# Tuning a minibinder against a TusA family sulfurtransferase

The target is a sulfurtransferase TusA family protein from Streptomyces.

Target sequence: MDATTGADGAVTAVVDAGGEPWERVQALLERRLYDLPPEGLLEVVTVDRHVSAVLPDWCSAAGGTLLATTETADATSFLLRVPARTEPPVTTTDLPEIP

Starting binder: QKYFLIEFRISGGRYLILDPLGSYDRKIAVERAKKVLKKYLGDDEEEYEKVIKRLEKNIYEYDPEVSDEKAFEKLKKI

Computed backbone of the complex, before any changes:
Amino acid sequence: MDATTGADGAVTAVVDAGGEPWERVQALLERRLYDLPPEGLLEVVTVDRHVSAVLPDWCSAAGGTLLATTETADATSFLLRVPARTEPPVTTTDLPEIP
Amino acid sequence: QKYFLIEFRISGGRYLILDPLGSYDRKIAVERAKKVLKKYLGDDEEEYEKVIKRLEKNIYEYDPEVSDEKAFEKLKKI
Repeated sequence: MDATTGADGAVTAVVDAGGEPWERVQALLERRLYDLPPEGLLEVVTVDRHVSAVLPDWCSAAGGTLLATTETADATSFLLRVPARTEPPVTTTDLPEIP
Repeated sequence: QKYFLIEFRISGGRYLILDPLGSYDRKIAVERAKKVLKKYLGDDEEEYEKVIKRLEKNIYEYDPEVSDEKAFEKLKKI
């Protein structure tokens, strides 16, 4: 069994978003959903407060689970488990529109 | 401005995709990748050293004029 204890040992993709705005981060995240294995783990690291504020809602809308949030001196890290998909979900969402 | 898509094979037959969006310089992307790799492979020093030795060969310069499909195809080579 090569899976580590804890979620970070099975991470499949890391998006180091730095200070990039949400629209760029979201675009990359949506693409990673097509190449992640089922139940793949995704870490997103950002210093942008807006990205940090909207990422949990995006995760929920994508059908995923926010497993952990870690704050450091220079960034916030989110560990997500999202289902694999073949196309973006079609939503009649009430979620805030994020440009 | 350019993005770097970095692919790694890790133990157990899985791989780690690293997208350093906040870095448009190859040198900076490499340094950021080393930090991430240390975080996830640091307990396995043998695997970490193997991946670090191949790091420069596994970095792809992402050009926004080129579709993500090209970057995605390179990921499958792992």

All structures and binding effects described here are computed, not measured in an experiment.

## The binder's strands and nearby loops

The first candidate carries p.Leu5Phe, in the binder's first strand, and is expected to reduce affinity relative to the starting design, our initial baseline. Leu5 has no stable target contact, and the mutant cannot be placed reliably on the target, so contacts do not explain the loss.

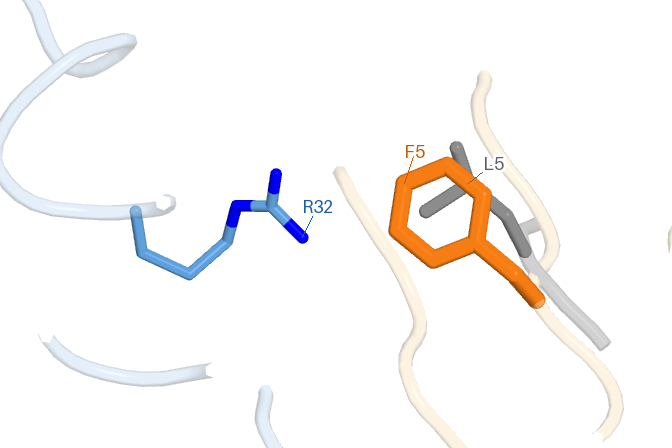
p.Leu5Phe near target Arg32, with the old side chain in gray, the new one in orange and target residues in blue. Throughout, dashed lines are the polar contacts of just the one model drawn; the text follows the consensus of the predictions, so the two can differ.

Next, p.Leu16Gln, p.Asp19Glu, p.Pro20Ala and p.Leu21Ile together alter the second strand and the following loop. The predicted effect is negative. In the baseline, Leu16 rests on target Val11 and Ala13, Asp19 forms a salt bridge with target Arg32, Pro20 grazes target Asp16, and Leu21 lies against target Ala17 and Leu28. Asp19 and Leu21 also make backbone hydrogen bonds to the target. The new side chains may disturb this fit, but their placement is uncertain and no single mutation can be blamed.

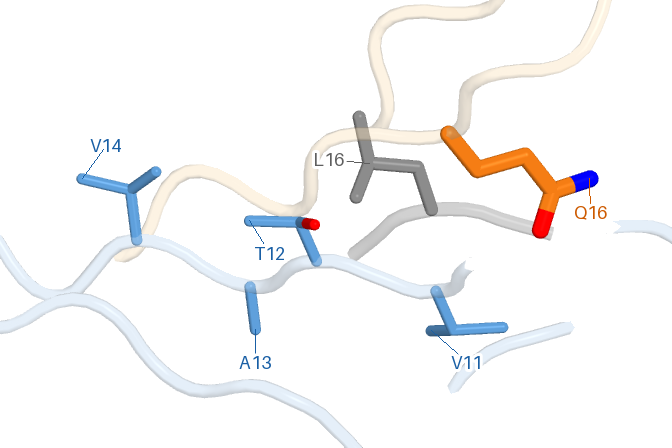
p.Leu16Gln beside target Val11, Thr12, Ala13 and Val14.

The loop mutation p.Tyr24Lys leaves predicted affinity about the same and is not kept. Tyr24 hydrogen-bonds to target Glu20. Lysine might also suit that acidic partner, but no dependable model of the complex shows this.

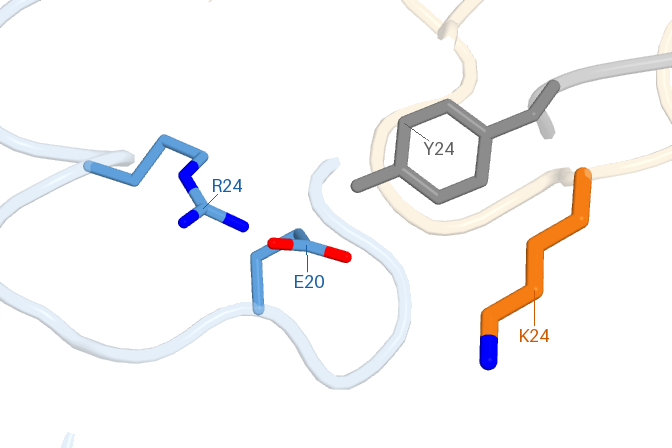
p.Tyr24Lys with target Glu20 and Arg24.

For p.Tyr15Ser, in the second strand, the predicted effect is neutral, and the baseline stands. Tyr15 hydrogen-bonds to the backbone of target Asp35. The much shorter serine is unlikely to reach as far, which suggests the bond matters little, although the mutant's binding mode is unresolved.

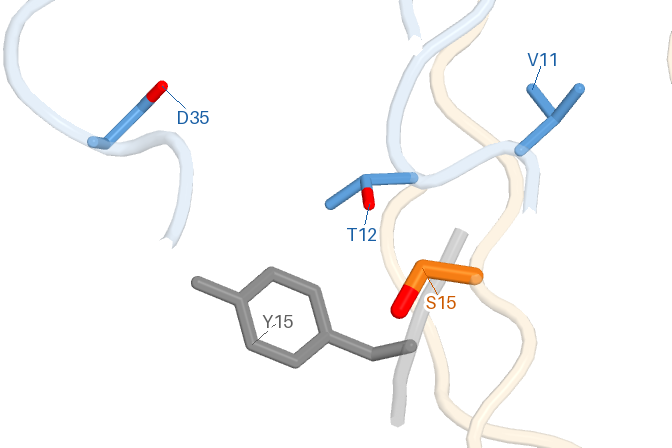
p.Tyr15Ser overlaid on the earlier pose, with target Val11, Thr12 and Asp35.

At the binder's N-terminus, p.Gln1Ser is expected to enhance affinity, and this candidate becomes the baseline. Neither residue contacts the target consistently. The binder shifts, however, bringing Leu16 against target Thr12 and Leu21 against target Glu20 and Arg24, so the benefit is probably indirect.

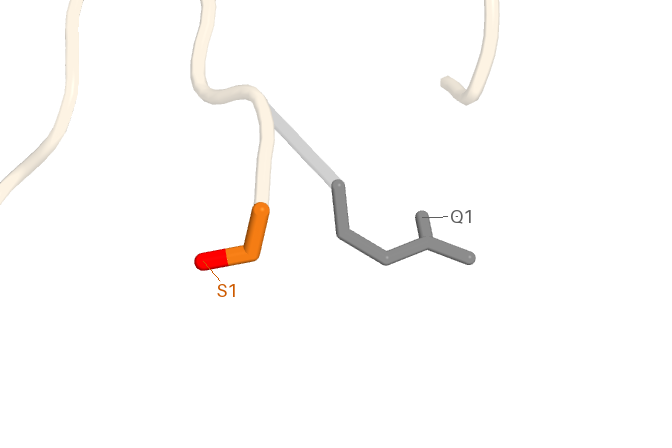
p.Gln1Ser, with the old binder laid onto the new pose and no target residue close enough to draw.

## The target's helix and strand edge

One candidate combines p.Leu18Ile in the second strand, p.Pro64Arg and p.Glu65Leu in a loop, and p.Asp68Tyr in the third helix. The predicted effect is strongly positive, and all four enter the baseline.

Asp68 forms salt bridges with target Arg31 and Arg32 but sits near the like charge of target Asp35. In the shifted complex, Tyr68 nestles against target Ala13, Arg32, Asp35 and Leu36, with a backbone hydrogen bond to that aspartate. Leu65 meets target Leu28 and Arg31, whereas Glu65 has no lasting partner. Position 64 has none before or after, and Ile18 only brushes target Val14, which Leu18 packs against. Elsewhere, binder Val66 gains a backbone hydrogen bond to target Arg32, binder Tyr40 reaches target Thr12, and binder Leu21 leaves target Ala17. Trading acidic groups for packing along the target's helix plausibly helps, but no mutation is tested alone.

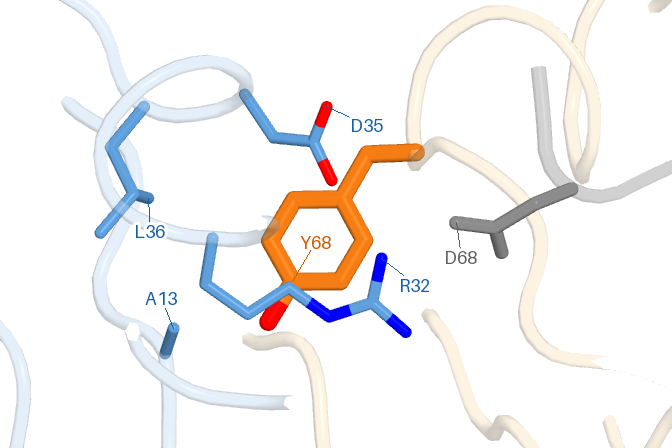
p.Asp68Tyr among target Ala13, Arg32, Asp35 and Leu36, with the old binder laid onto the new pose.

Back in the second strand, p.Ile18Thr is expected to reduce affinity sharply. Ile18 makes only glancing contact with target Val14, and the mutant has no trustworthy placement. Threonine keeps the branched shape but is smaller and more polar, so hydrophobic bulk may matter here, perhaps for the binder's own fold.

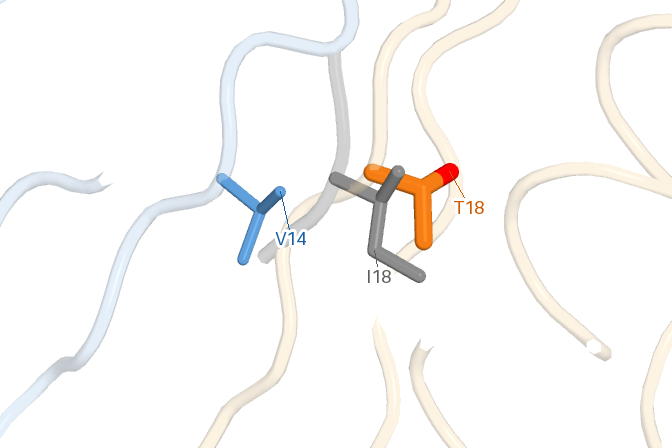
p.Ile18Thr overlaid on the earlier pose, beside target Val14.

With p.Leu21Pro, in the adjoining loop, the predicted effect is strongly negative. Leu21 fits against target Glu20, Arg24, Val25 and Leu28 and shares a backbone hydrogen bond with target Asp16. Proline lacks both leucine's reach and an amide hydrogen, so it could spoil both interactions, though its actual contacts are uncertain.

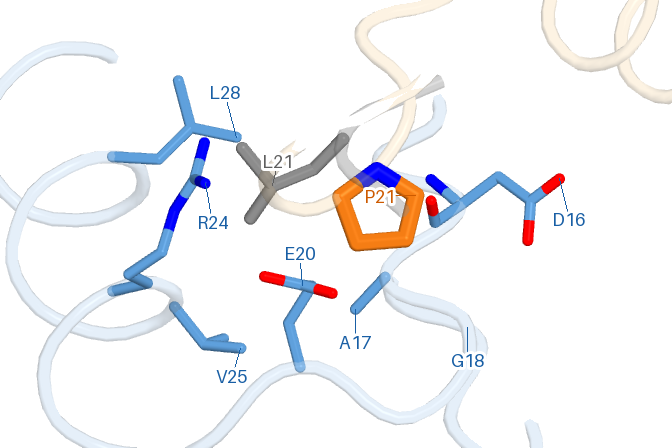
p.Leu21Pro overlaid on the earlier pose, with target residues including Asp16, Glu20, Arg24, Val25 and Leu28.

Applied to the current baseline, p.Tyr24Lys is expected to reduce affinity. Tyr24 now hydrogen-bonds to target Glu20 and Arg24 and leans on the glutamate, while lysine holds no contact. The binder moves and gains contacts with target Val11, Arg24 and Ala27, but its Tyr15 loses packing on target Val11 and backbone bonds to target Ala10 and Thr12. A once-neutral mutation can thus become costly, perhaps because the tyrosine does more in this pose.

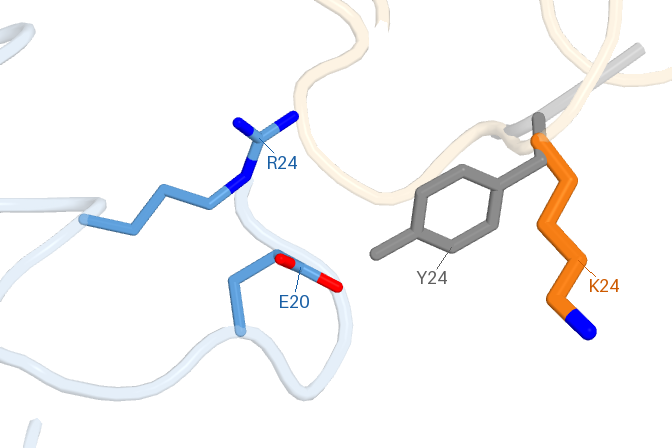
p.Tyr24Lys next to target Glu20 and Arg24.

## Along the binder's second strand

The mutation p.Arg14Gln makes no appreciable difference to predicted affinity and is not carried forward. Arginine skims target Ala10, and glutamine skims target Ala10 and Thr12, consistent with a peripheral position.

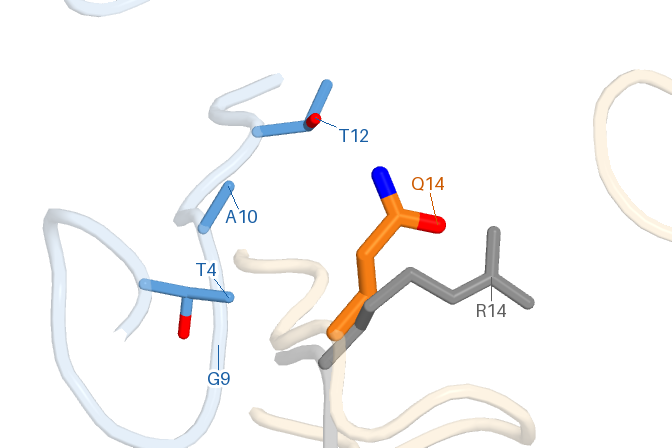
p.Arg14Gln with target Thr4, Gly9, Ala10 and Thr12.

Introducing p.Ile18Arg has a large negative predicted effect. The complex cannot be modelled with confidence, and Ile18's light touch on target Val14 hardly explains the loss. Together with the threonine result, it suggests that this position needs a nonpolar side chain.

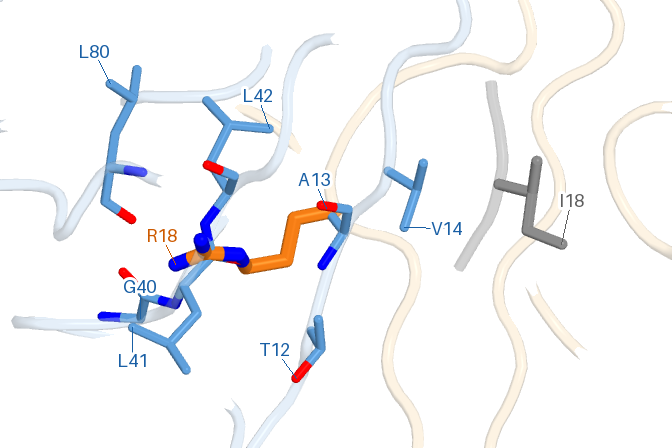
p.Ile18Arg overlaid on the earlier pose, with target residues including Thr12, Ala13, Val14 and Leu41.

The candidate with p.Pro20Gly is expected to reduce affinity greatly. Both residues merely graze target Asp16, and binder Leu21 even regains target Ala17, so the contacts offer no explanation. Proline's rigidity may hold the end of the strand in a shape that flexible glycine does not maintain.

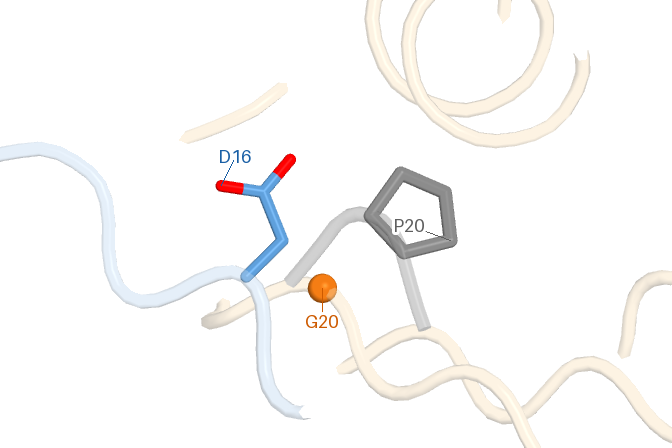
p.Pro20Gly beside target Asp16.

For p.Leu16His, the predicted effect is strongly negative. Leu16 lies against target Thr12, while the histidine variant finds no reliable pose. A polar ring may suit this spot poorly, a reading compatible with the earlier candidate that includes glutamine here.

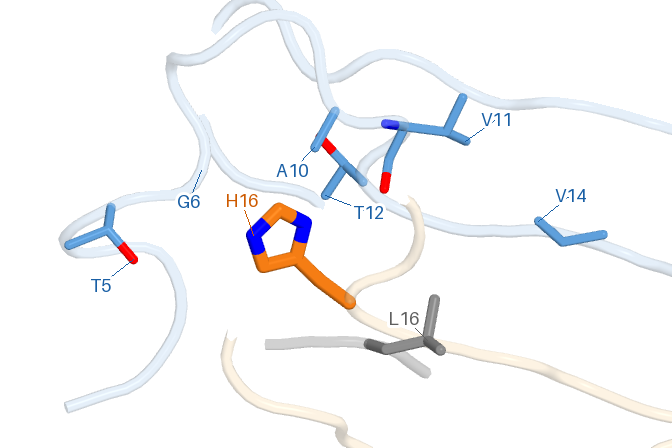
p.Leu16His with target residues including Ala10, Val11, Thr12 and Val14.

Another candidate joins p.Gly13Ala and p.Tyr15Phe in this strand with p.Ser1Lys at the N-terminus and p.Lys76Glu in the third helix. It is expected to reduce affinity substantially. Ser1 lightly touches target Arg24, whereas Lys1 puts a like charge beside it. Ala13 loses glycine's faint contact with target Gly9. Phe15 only brushes target Val11 and Thr12, without tyrosine's backbone bonds to target Ala10 and Thr12. Position 76 stays out of contact. As the binder shifts, its Tyr40 trades target Thr12 for Val11, and its Tyr68 leaves target Ala13. Repulsion and weaker strand pairing are both plausible causes, but they cannot be separated.

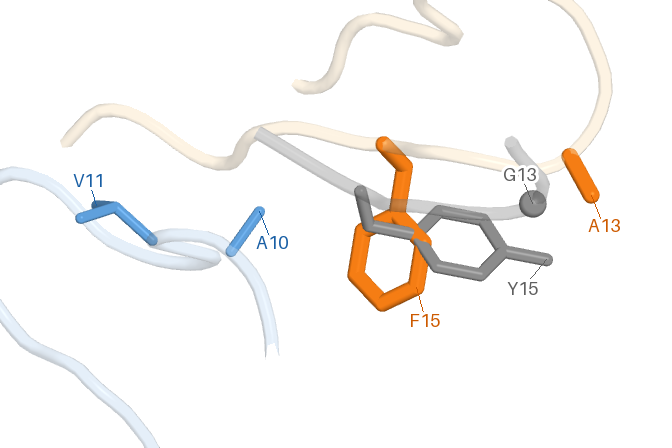
p.Tyr15Phe and p.Gly13Ala with target Ala10 and Val11.

## The binder's first strand and first helix

In the first strand, p.Leu5Gln has a negative predicted effect. Either residue makes only marginal contact with target Arg32. The binder repositions, gaining contacts with target Val11, Arg24 and Arg31, while its Tyr15 loses packing and backbone pairing with the target's strand. Since phenylalanine also fares worse, leucine may help indirectly by supporting the binder's sheet.

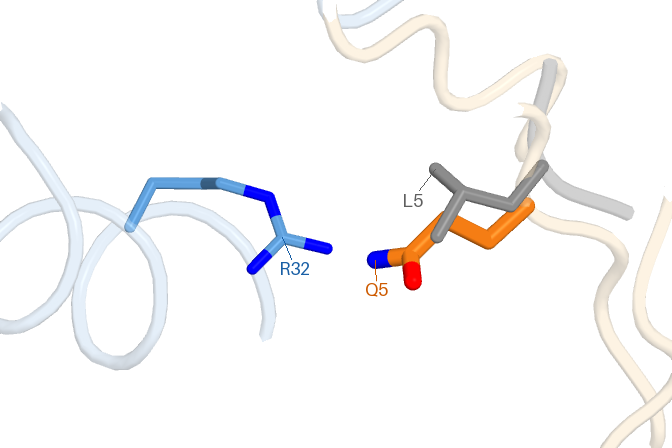
p.Leu5Gln near target Arg32.

In the first helix, p.Val36Ile is expected to enhance affinity and is kept. Val36 rests on target Val14, and isoleucine preserves that contact while also reaching target Asp16. Its extra carbon probably fills a little more space over the target's strand.

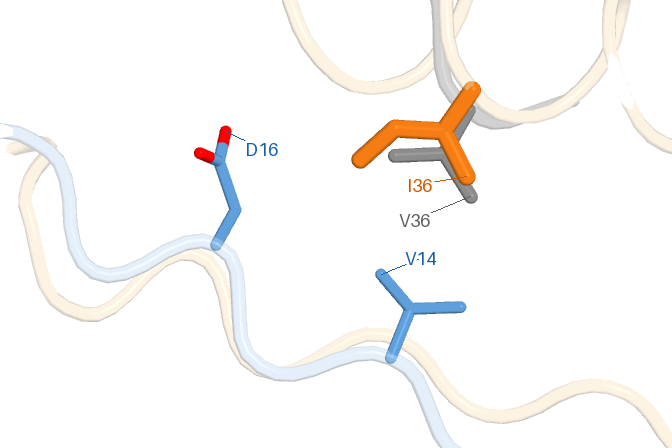
p.Val36Ile with target Val14 and Asp16.

## The interface as a whole

The best design carries p.Gln1Ser, p.Leu18Ile, p.Val36Ile, p.Pro64Arg, p.Glu65Leu and p.Asp68Tyr. Its interface is modelled with confidence, and it is predicted to bind far better than the starting binder.

Final sequence: SKYFLIEFRISGGRYLIIDPLGSYDRKIAVERAKKILKKYLGDDEEEYEKVIKRLEKNIYEYDRLVSYEKAFEKLKKI

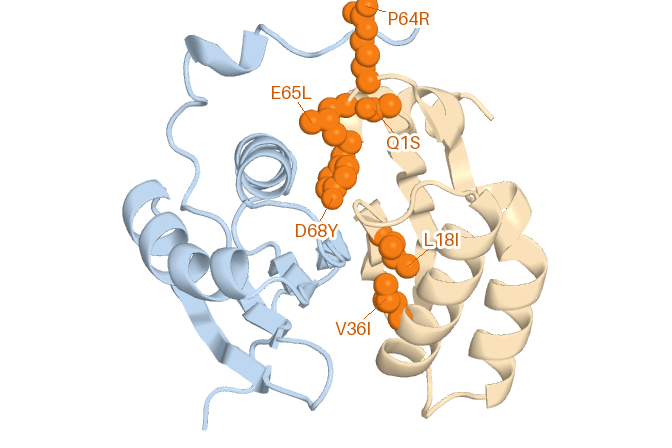
The final complex, with the target in pale blue, the binder in pale orange and side chains that differ from the start as orange spheres.

The predictions favor a binder that pairs its backbone with the target from Gly9 to Asp16, using binder positions 13, 15, 17, 19, 21 and 22. Complementary charges flank this pairing: binder Asp19 meets target Arg32, binder Arg32 meets target Asp16, and binder Lys39 meets target Glu43.

The favored design also places aliphatic side chains at binder positions 21 and 65, against target Leu28, and isoleucine at 36, over target Val14. Tyrosines at binder positions 3, 24, 40 and 68 combine packing with hydrogen bonds, although Leu65 and Tyr68 are supported only as part of a group.

Even where direct contact is light, the predictions favor keeping binder Leu5, a nonpolar residue at 18 and Pro20. They argue against polar replacements at binder positions 16 and 18, glycine at 20, proline at 21, and lysine at 24 once the tyrosine there engages both Glu20 and Arg24 of the target.